A phenylalanine near the start of a helix is the landmark of this site, which also takes in the edge of a β-sheet and nearby loops. The target is the acetolactate synthase small subunit from an unclassified Candidatus Bathyarchaeota archaeon, or possibly one domain of it, and the design is an 80-residue minibinder.

Target sequence: MNGGYPVKPLNVISFLVENKPGVLFNISNNFRRKGFNIHSITAIAGEDPDTTRITITVRGEAQEITKLVEQLDKMVDVVKVKRLDPLRTVQRELVLVKLNTTDPMAREEALNTINNYKGLILDIKPDTVIAEVTGETPQINSFLRDVKHIGIIEAARTGITAIEKGWLTLED

Starting binder sequence: MTESRSVTMASEDQAQRAFDLFLQLFDQLENPTLTVTRWESDGGYIVSATVTVPDDDEQEALLDAAMDELRDEVEEIKKS

Structure prediction before any mutation:
Amino acid sequence: MNGGYPVKPLNVISFLVENKPGVLFNISNNFRRKGFNIHSITAIAGEDPDTTRITITVRGEAQEITKLVEQLDKMVDVVKVKRLDPLRTVQRELVLVKLNTTDPMAREEALNTINNYKGLILDIKPDTVIAEVTGETPQINSFLRDVKHIGIIEAARTGITAIEKGWLTLED
Amino acid sequence: MTESRSVTMASEDQAQRAFDLFLQLFDQLENPTLTVTRWESDGGYIVSATVTVPDDDEQEALLDAAMDELRDEVEEIKKS
């Protein structure tokens, strides 16, 4: 990523796991021991209270990730794990950003930029605006870059959540 | 009960350590909804976490204790 060198592609791995203390940490340690640095992790308990859906993003070449997924599949608390094919997957993340709009020209630019990204204005004060933008990671990154000069007071960003298109589910 | 924390680290290695720390500290929780992410912004590496636990006195106390320990440990990571 830094120094101008190319970075490995970002992969999305989806899990269905037993809802027990320690499972999340064991999964993350498995990545770390094999030299994979997790970029984001989201865990949400499902309607089945005994299971949790986890979405992990990680950089790696396809063959490395394929081997990693095969190993993760053998873990006792992992019910299912799958690398999601980007062509067959819907993925999104969300950012909330608070912008310094004390300057009226900055305020007008902020509102225009938020609109261009199809964002939502969630709060508006004389000197601040809070916006929500959802999208794929490049869109979120582009938005943050485009509002940086206005003055980002605070930002909160989710990780990627993802599901496969069509009738396929994580269980098949 | 929901808690959020964002920290900015000077290096990717520090950010990875902070990311792992968040996960380690939240490991004791039952049925959490959580997100831990990291990204580069403004010359730094940001690590952010949001954690929601059920309305349960034990889980809320565990989350509070984790957030307190996180504060102390993050400062140690910044020194390395």
């Amino acid at each position: 990523m830094n120094g101008g060198y190319p970075v490995k592609p970002l992969n999305v791995i989806s899990f269905l796991v037993e809802n027990k203390p320690g499972v999340l940490f064991n999964i993350s340690n498995n990545f770390r021991r094999k030299g994979f640095n997790i970029h984001s992790i989201t865990a949400i308990a499902g309607e089945d209270p005994d299971t949790t859906r986890i979405t992990i993003t990680v950089r790696g070449e396809a063959q490395e990730i394929t081997k990693l997924v095969e190993q993760l599949d053998k873990m006792v608390d992992v019910v299912k794990v799958k690398r999601l094919d980007p062509l067959r997957t819907v993925q999104r993340e969300l950012v909330l950003v608070k912008l310094n709009t004390t300057d009226p020209m900055a305020r007008e630019e902020a509102l225009n930029t938020i609109n261009n990204y199809k964002g939502l204005i969630l709060d508006i004060k004389p000197d601040t605006v809070i916006a929500e933008v959802t999208g794929e990671t490049p869109q979120i990154n582009s938005f943050l870059r485009d509002v940086k000069h206005i003055g980002i007071i605070e930002a909160a960003r989710t990780g990627i959540t993802a599901i496969e298109k069509g009738w396929l589910t994580l269980e098949d | 009960m929901t808690e959020s924390r964002s920290v900015t680290m000077a290096s990717e290695d520090q950010a990875q350590r902070a990311f792992d720390l968040f996960l380690q500290l939240f490991d004791q929780l039952e049925n959490p909804t959580l997100t831990v992410t990291r990204w580069e912004s403004d010359g730094g590496y940001i690590v952010s976490a949001t954690v929601t636990v059920p309305d349960d006195d034990e889980q809320e106390a565990l989350l509070d204790a984790a957030m307190d320990e996180l504060r102390d440990e993050v400062e140690e990571i910044k020194k390395s």

All structures and binding effects described here are inferred by computation, and none has been observed experimentally.

The binder's first helix lies against target Phe25, the landmark residue, and forms a salt bridge from Asp20 to target Arg32. Its second strand pairs with the target strand running through His39, Ile41 and Ala43. Each step mutates the parent sequence, the best binder found up to that point.

## Step 1: Positions 31 and 32

The predicted binding call for histidine in place of Asn31 and tryptophan in place of Pro32 is essentially no change. In this binder loop, His31 gives up a hydrogen bond to target Asn19. Trp32, which unlike proline has a backbone NH, gains a backbone hydrogen bond with target Ala45. The loss and gain may offset each other, and the parent sequence stays.

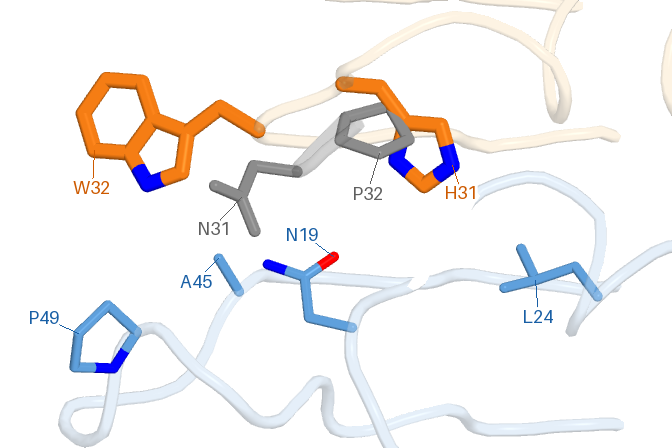
Histidine in place of Asn31 and tryptophan in place of Pro32 near target Asn19, Leu24 and Ala45, with old side chains gray, new ones orange and target residues blue. Each close-up shows one of several predicted models, with close polar atoms joined by dashes; the description keeps to bonds found in a majority of the models.

## Step 2: Position 45

With valine in place of Tyr45, predicted binding stays about level. Neither side chain makes steady contact with the target from this point on the binder's third strand, which probably explains the indifference. Tyr45 is retained.

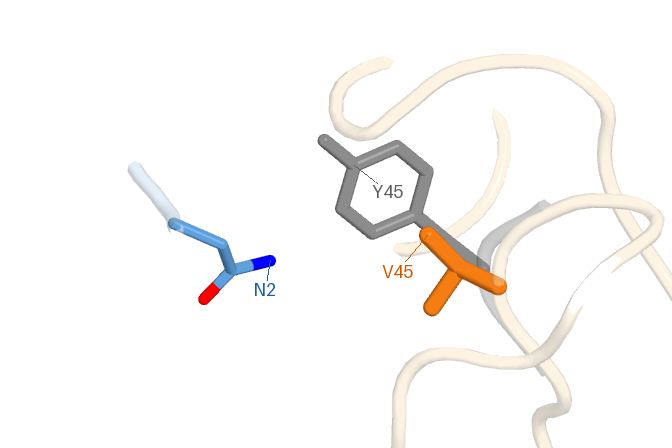
Valine in place of Tyr45, with target Asn2.

## Step 3: Positions 16 and 35

Asparagine in place of Gln16, together with serine in place of Thr35, is annotated as affinity-enhancing in the prediction. On the binder's helix, the shorter Asn16 only grazes target Asn37, which glutamine rested against. On the strand, Ser35 keeps contact with target Thr158 and adds a hydrogen bond to the backbone of target Gly159. That bond is a plausible source of the gain, though the mutations are not tested separately. Both enter the parent sequence.

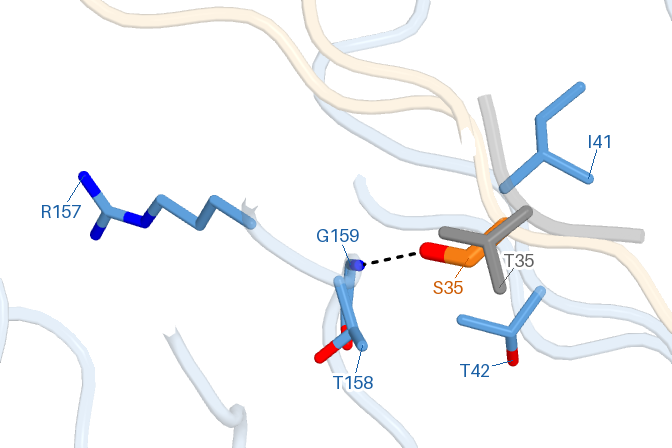
Serine in place of Thr35, near target Thr42, Thr158 and Gly159.

## Step 4: Position 36

Note that asparagine in place of Val36 is expected to weaken the complex. The binder's backbone still pairs with target Ile41, and the new side chain touches that residue, so no lost contact explains the result. A polar amide may be a poor neighbor for isoleucine, and asparagine favors strands less than valine does. Val36 stays.

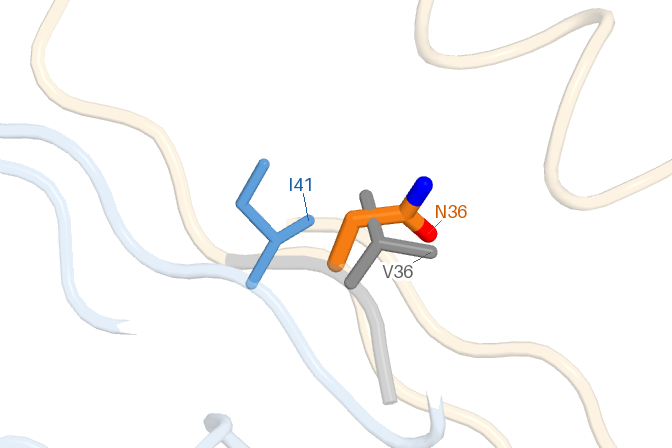
Asparagine in place of Val36, beside target Ile41.

## Step 5: Positions 23 and 42

The computed call for glutamate in place of both Leu23 and Asp42 is a loss of binding. Glu23, on the binder's helix, gains a hydrogen bond to target Ser28 and a salt bridge with target Arg32, but loses leucine's contact with target Leu24. Glu42, in a loop, forms a salt bridge with target Lys148. The new polar bonds may not repay the cost of putting a charge against hydrophobic target Ile41. Neither mutation is kept.

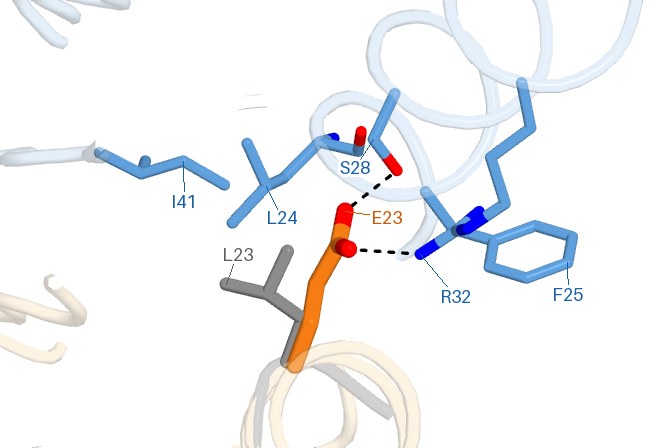
Glutamate in place of Leu23, among target Leu24, Ser28, Arg32 and Ile41.

## Step 6: Position 38

With isoleucine in place of Arg38, predicted binding rises. Arginine hydrogen-bonds to the backbone of target Ile38, but it also brings a positive charge close to target Arg32. Isoleucine gives up that bond, removes the like-charge pairing and preserves backbone pairing with target His39. An uncharged, strand-favoring side chain seems to suit this position, and it joins the parent sequence.

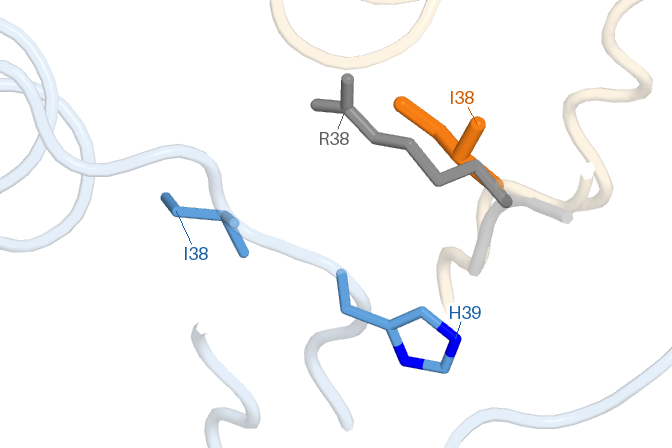
Isoleucine in place of binder Arg38, beside target Ile38 and His39.

## Step 7: Position 24

The computed annotation for alanine in place of Gln24 is roughly affinity-neutral. Both residues reach target Phe25 from the binder's helix, suggesting that glutamine's amide adds little. The parent sequence keeps Gln24.

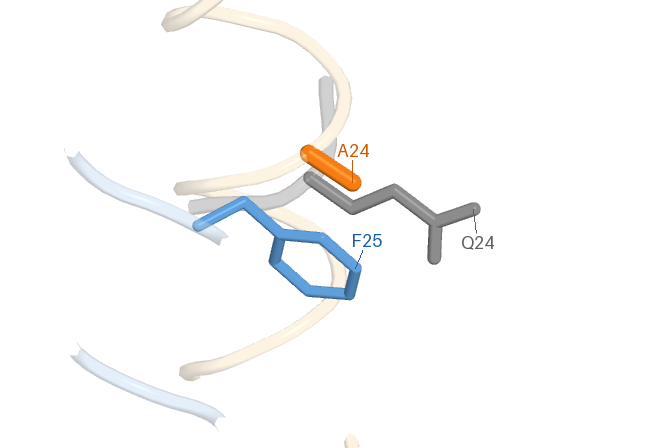
Alanine in place of Gln24, against target Phe25.

## Step 8: Positions 19 and 31

Isoleucine in place of Phe19, combined with glutamine in place of Asn31, is expected to weaken the complex. The phenyl ring spans target Ile38, Ser40 and Ile41, whereas isoleucine reaches only the first. Gln31 trades the hydrogen bond to target Asn19 for bonds to the backbone of target Pro49 and Thr51. These loop contacts may fail to make up for the lost ring, though either mutation could contribute. Both are discarded.

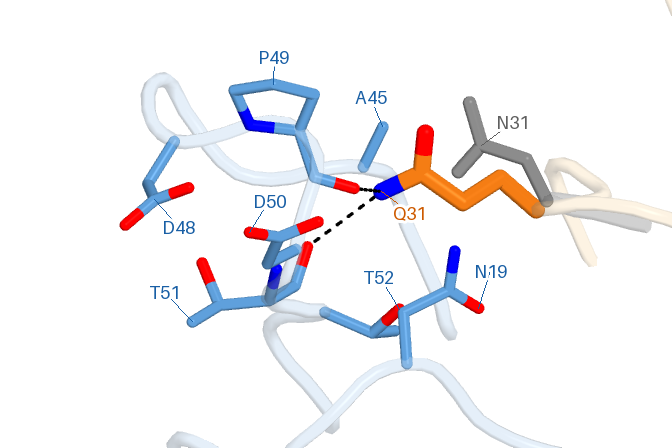
Glutamine in place of Asn31, near target Asn19, Ala45, Pro49 and Thr51.

## Step 9: Positions 16 and 42

For tyrosine in place of Asn16 and glutamate in place of Asp42, the predicted binding call is a loss. Tyr16 leaves target Arg32 to contact target Asn37 and hydrogen-bond to the backbone of target Ile38, while Glu42 keeps the salt bridge with target Lys148. Binder Phe19 and Asp27 both lose contacts, hinting that the bulky ring shifts the helix. The parent sequence is unchanged.

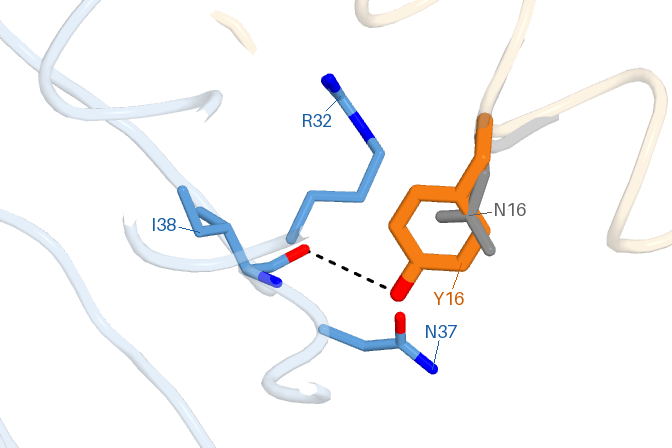
Tyrosine in place of Asn16, near target Arg32, Asn37 and Ile38.

## Step 10: Positions 6 and 27

With aspartate in place of Ser6 and proline in place of Asp27, predicted binding falls sharply. Asp6, on the binder's first strand, loses serine's hydrogen bond to the backbone of target Ala155. Asp27 in the parent sequence bonds to the target backbone from Gly22 through Phe25, where a helix begins and free NH groups welcome a carboxylate. Of these bonds, proline retains only a backbone link to target Gly22, and it may also distort the binder's helix. Losing this cap is the likelier cause, and neither mutation is kept.

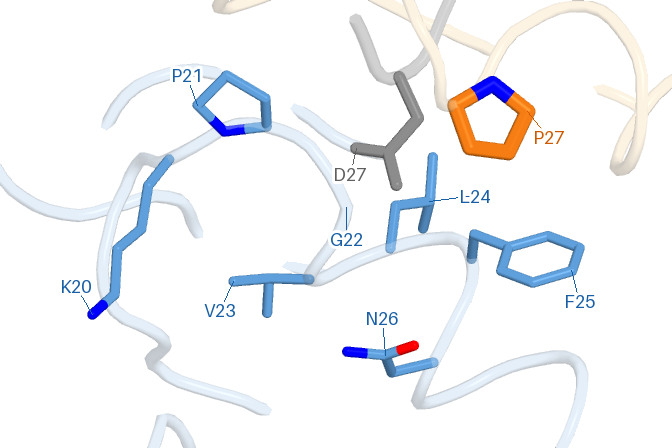
Proline in place of Asp27, beside target Gly22, Val23, Leu24 and Phe25.

## Step 11: Position 19

Tyrosine in place of Phe19 earns a predicted annotation of strongly affinity-reducing. The ring still meets target Ile38 and Ile41 but loses target Ser40. Since the only chemical difference is a hydroxyl, the pocket probably lacks either room or a bonding partner for it. Phe19 stays.

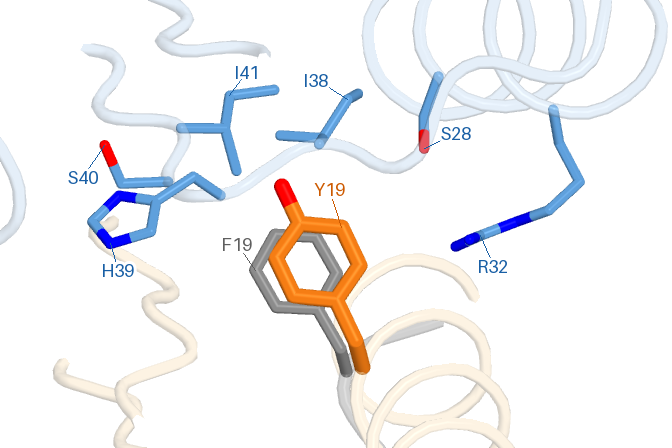
Tyrosine in place of Phe19, among target Ile38, Ser40 and Ile41.

## Step 12: Positions 23 and 36

Note that phenylalanine in place of Leu23, with isoleucine in place of Val36, is expected to weaken the complex greatly. Phe23 adds contact with target Ser28, and Ile36 with target Ile41. However, binder Leu34 loses side-chain contact with target Leu24 and Ala43, and binder Asp27 loses its bond to target Val23. Two enlarged side chains around target Ile41 may wedge the surfaces apart. The pair is dropped.

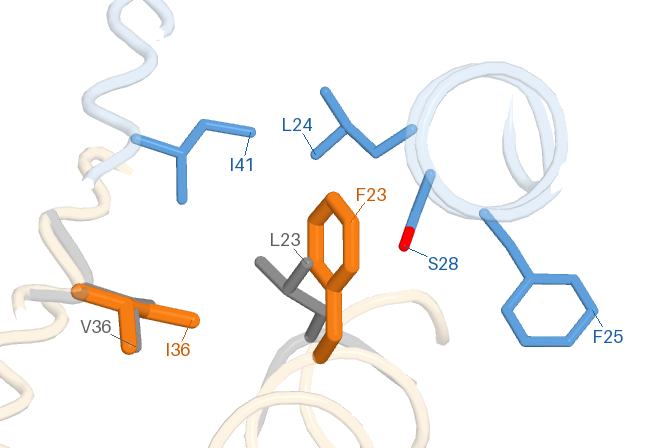
Phenylalanine in place of Leu23 and isoleucine in place of Val36, near target Leu24, Ser28 and Ile41.

## Step 13: Positions 34 and 36

The computed binding call for tyrosine in place of Leu34 and proline in place of Val36 is a large loss. The parent residues pair through their backbones with target Ala43 and Ile41, but the mutant cannot be placed reliably on the target, so its contacts are unknown. Proline lacks the NH used in strand pairing and tyrosine adds bulk, so either could be responsible. The parent sequence stands.

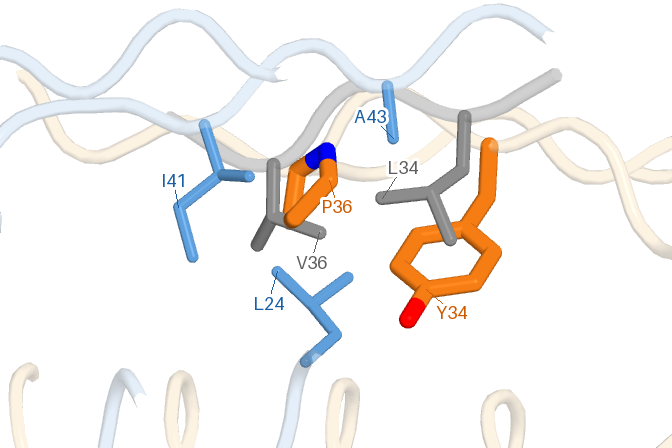
Tyrosine in place of Leu34 and proline in place of Val36, with target Leu24, Ile41 and Ala43.

## Step 14: Position 32

With leucine in place of Pro32, modelled binding holds roughly level. Proline skims target Ala43, and leucine brushes a wider patch, including target Leu24, without settling against it. Binder Leu34 meanwhile loses some packing. This loop position appears peripheral, and Pro32 remains.

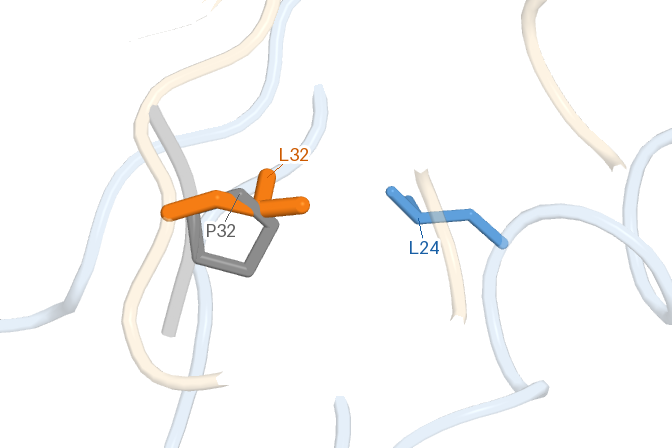
Leucine in place of Pro32, near target Leu24.

## Step 15: Positions 23 and 37

The predicted annotation for valine in place of Leu23 and arginine in place of Thr37 is affinity-enhancing. Val23 stays against target Leu24 and exchanges target Ile41 for Phe25. Arg37 gives up threonine's hydrogen bond to target Gly159, but stretches along target His39, Ser40 and Arg157 through Gly159 and forms a salt bridge with target Glu93. This broad contact and charge pairing may outweigh the nearby positive charge of target Arg157, although valine's share is unknown. Both mutations are carried forward.

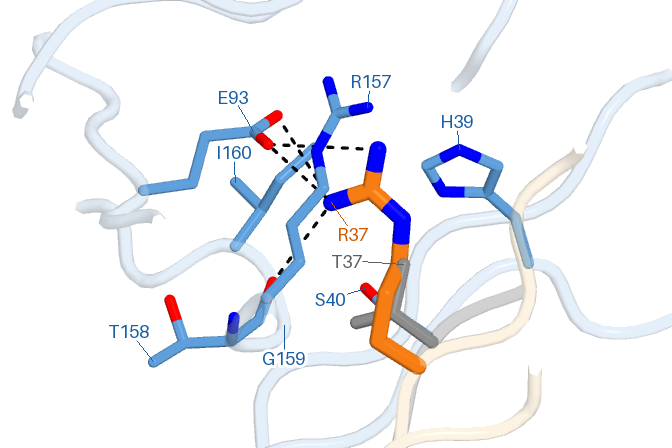
Arginine in place of Thr37, among target His39, Ser40, Glu93, Arg157 and Thr158.

## Step 16: Position 42

Glutamate in place of Asp42, now made alone, is expected to leave the complex much as it is. Either acid forms the salt bridge with target Lys148, and glutamate's extra contact brings no clear benefit. This suggests that the predicted losses in steps 5 and 9 come from the accompanying mutations, although the parent sequences differ. Asp42 is retained.

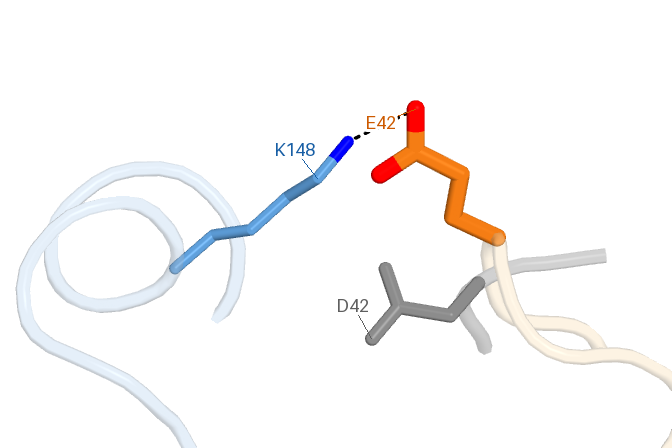
Glutamate in place of Asp42, beside target Lys148.

## Step 17: Positions 19 and 27

The predicted call for tyrosine in place of Phe19 and glutamate in place of Asp27 is a large loss of binding. Tyr19 again misses target Ser40. Glu27 keeps its charge and a bond to the backbone of target Gly22, but loses those to target Val23, Leu24 and Phe25, perhaps because it is too long. Tyrosine alone is predicted to be very costly in step 11, so glutamate's own effect remains uncertain. Neither is adopted.

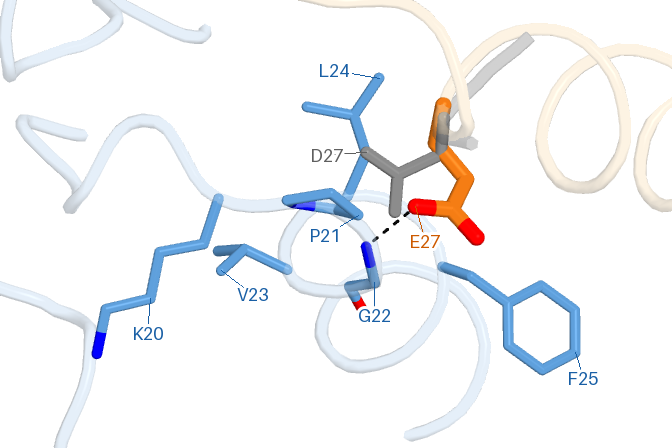
Glutamate in place of Asp27, beside target Gly22, Val23, Leu24 and Phe25.

## Step 18: Positions 35 and 38

With asparagine in place of Ser35 and glutamate in place of Ile38, computed binding falls. Asn35 keeps the hydrogen bond to target Gly159 and adds contact with target Thr42 and Thr158. Glu38 preserves backbone pairing with target His39 but loses isoleucine's packing against it. As in step 6, an uncharged residue may fit position 38 better, though Asn35 could share the blame. The parent sequence is kept.

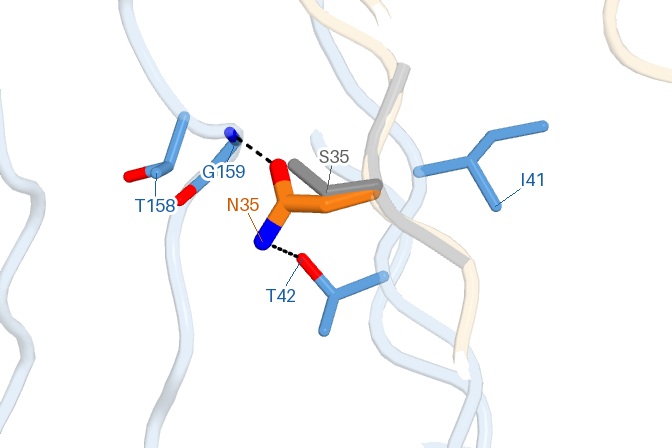
Asparagine in place of Ser35, near target Thr42, Thr158 and Gly159.

## What the target asks of a binder

The best design carries Asn16, Val23, Ser35, Arg37 and Ile38, from steps 3, 6 and 15. It is predicted to bind far better than the starting design, with a confidently modelled interface.

Final binder sequence: MTESRSVTMASEDQANRAFDLFVQLFDQLENPTLSVRIWESDGGYIVSATVTVPDDDEQEALLDAAMDELRDEVEEIKKS

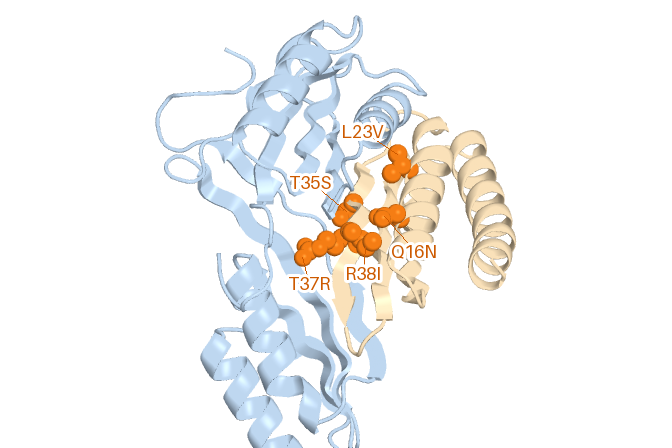
The final complex, with the target pale blue, the binder pale orange and side chains that differ from the start shown as orange spheres.

On the binder's helix, the predictions favor phenylalanine at 19 against target Ile38, Ser40 and Ile41, a modestly sized hydrophobic residue at 23, and aspartate at 27 to cap the target helix. Asp20, never varied, keeps its salt bridge with target Arg32.

On the strand, they favor unbroken backbone pairing through Leu34, Val36 and an uncharged residue such as isoleucine at 38. Serine at 35 reaches the backbone of target Gly159, and arginine at 37 reaches target Glu93, although each is supported only as part of a pair of mutations. Either acid at binder position 42 serves target Lys148, and positions 24, 32 and 45 tolerate the replacements tried.

The predictions argue most directly against tyrosine at binder position 19, asparagine at 36 and a return to arginine at 38. From paired mutations, they also disfavor a bulky ring at 16 or 23, an acid at 23 or 38, and proline at 27 or within the pairing strand.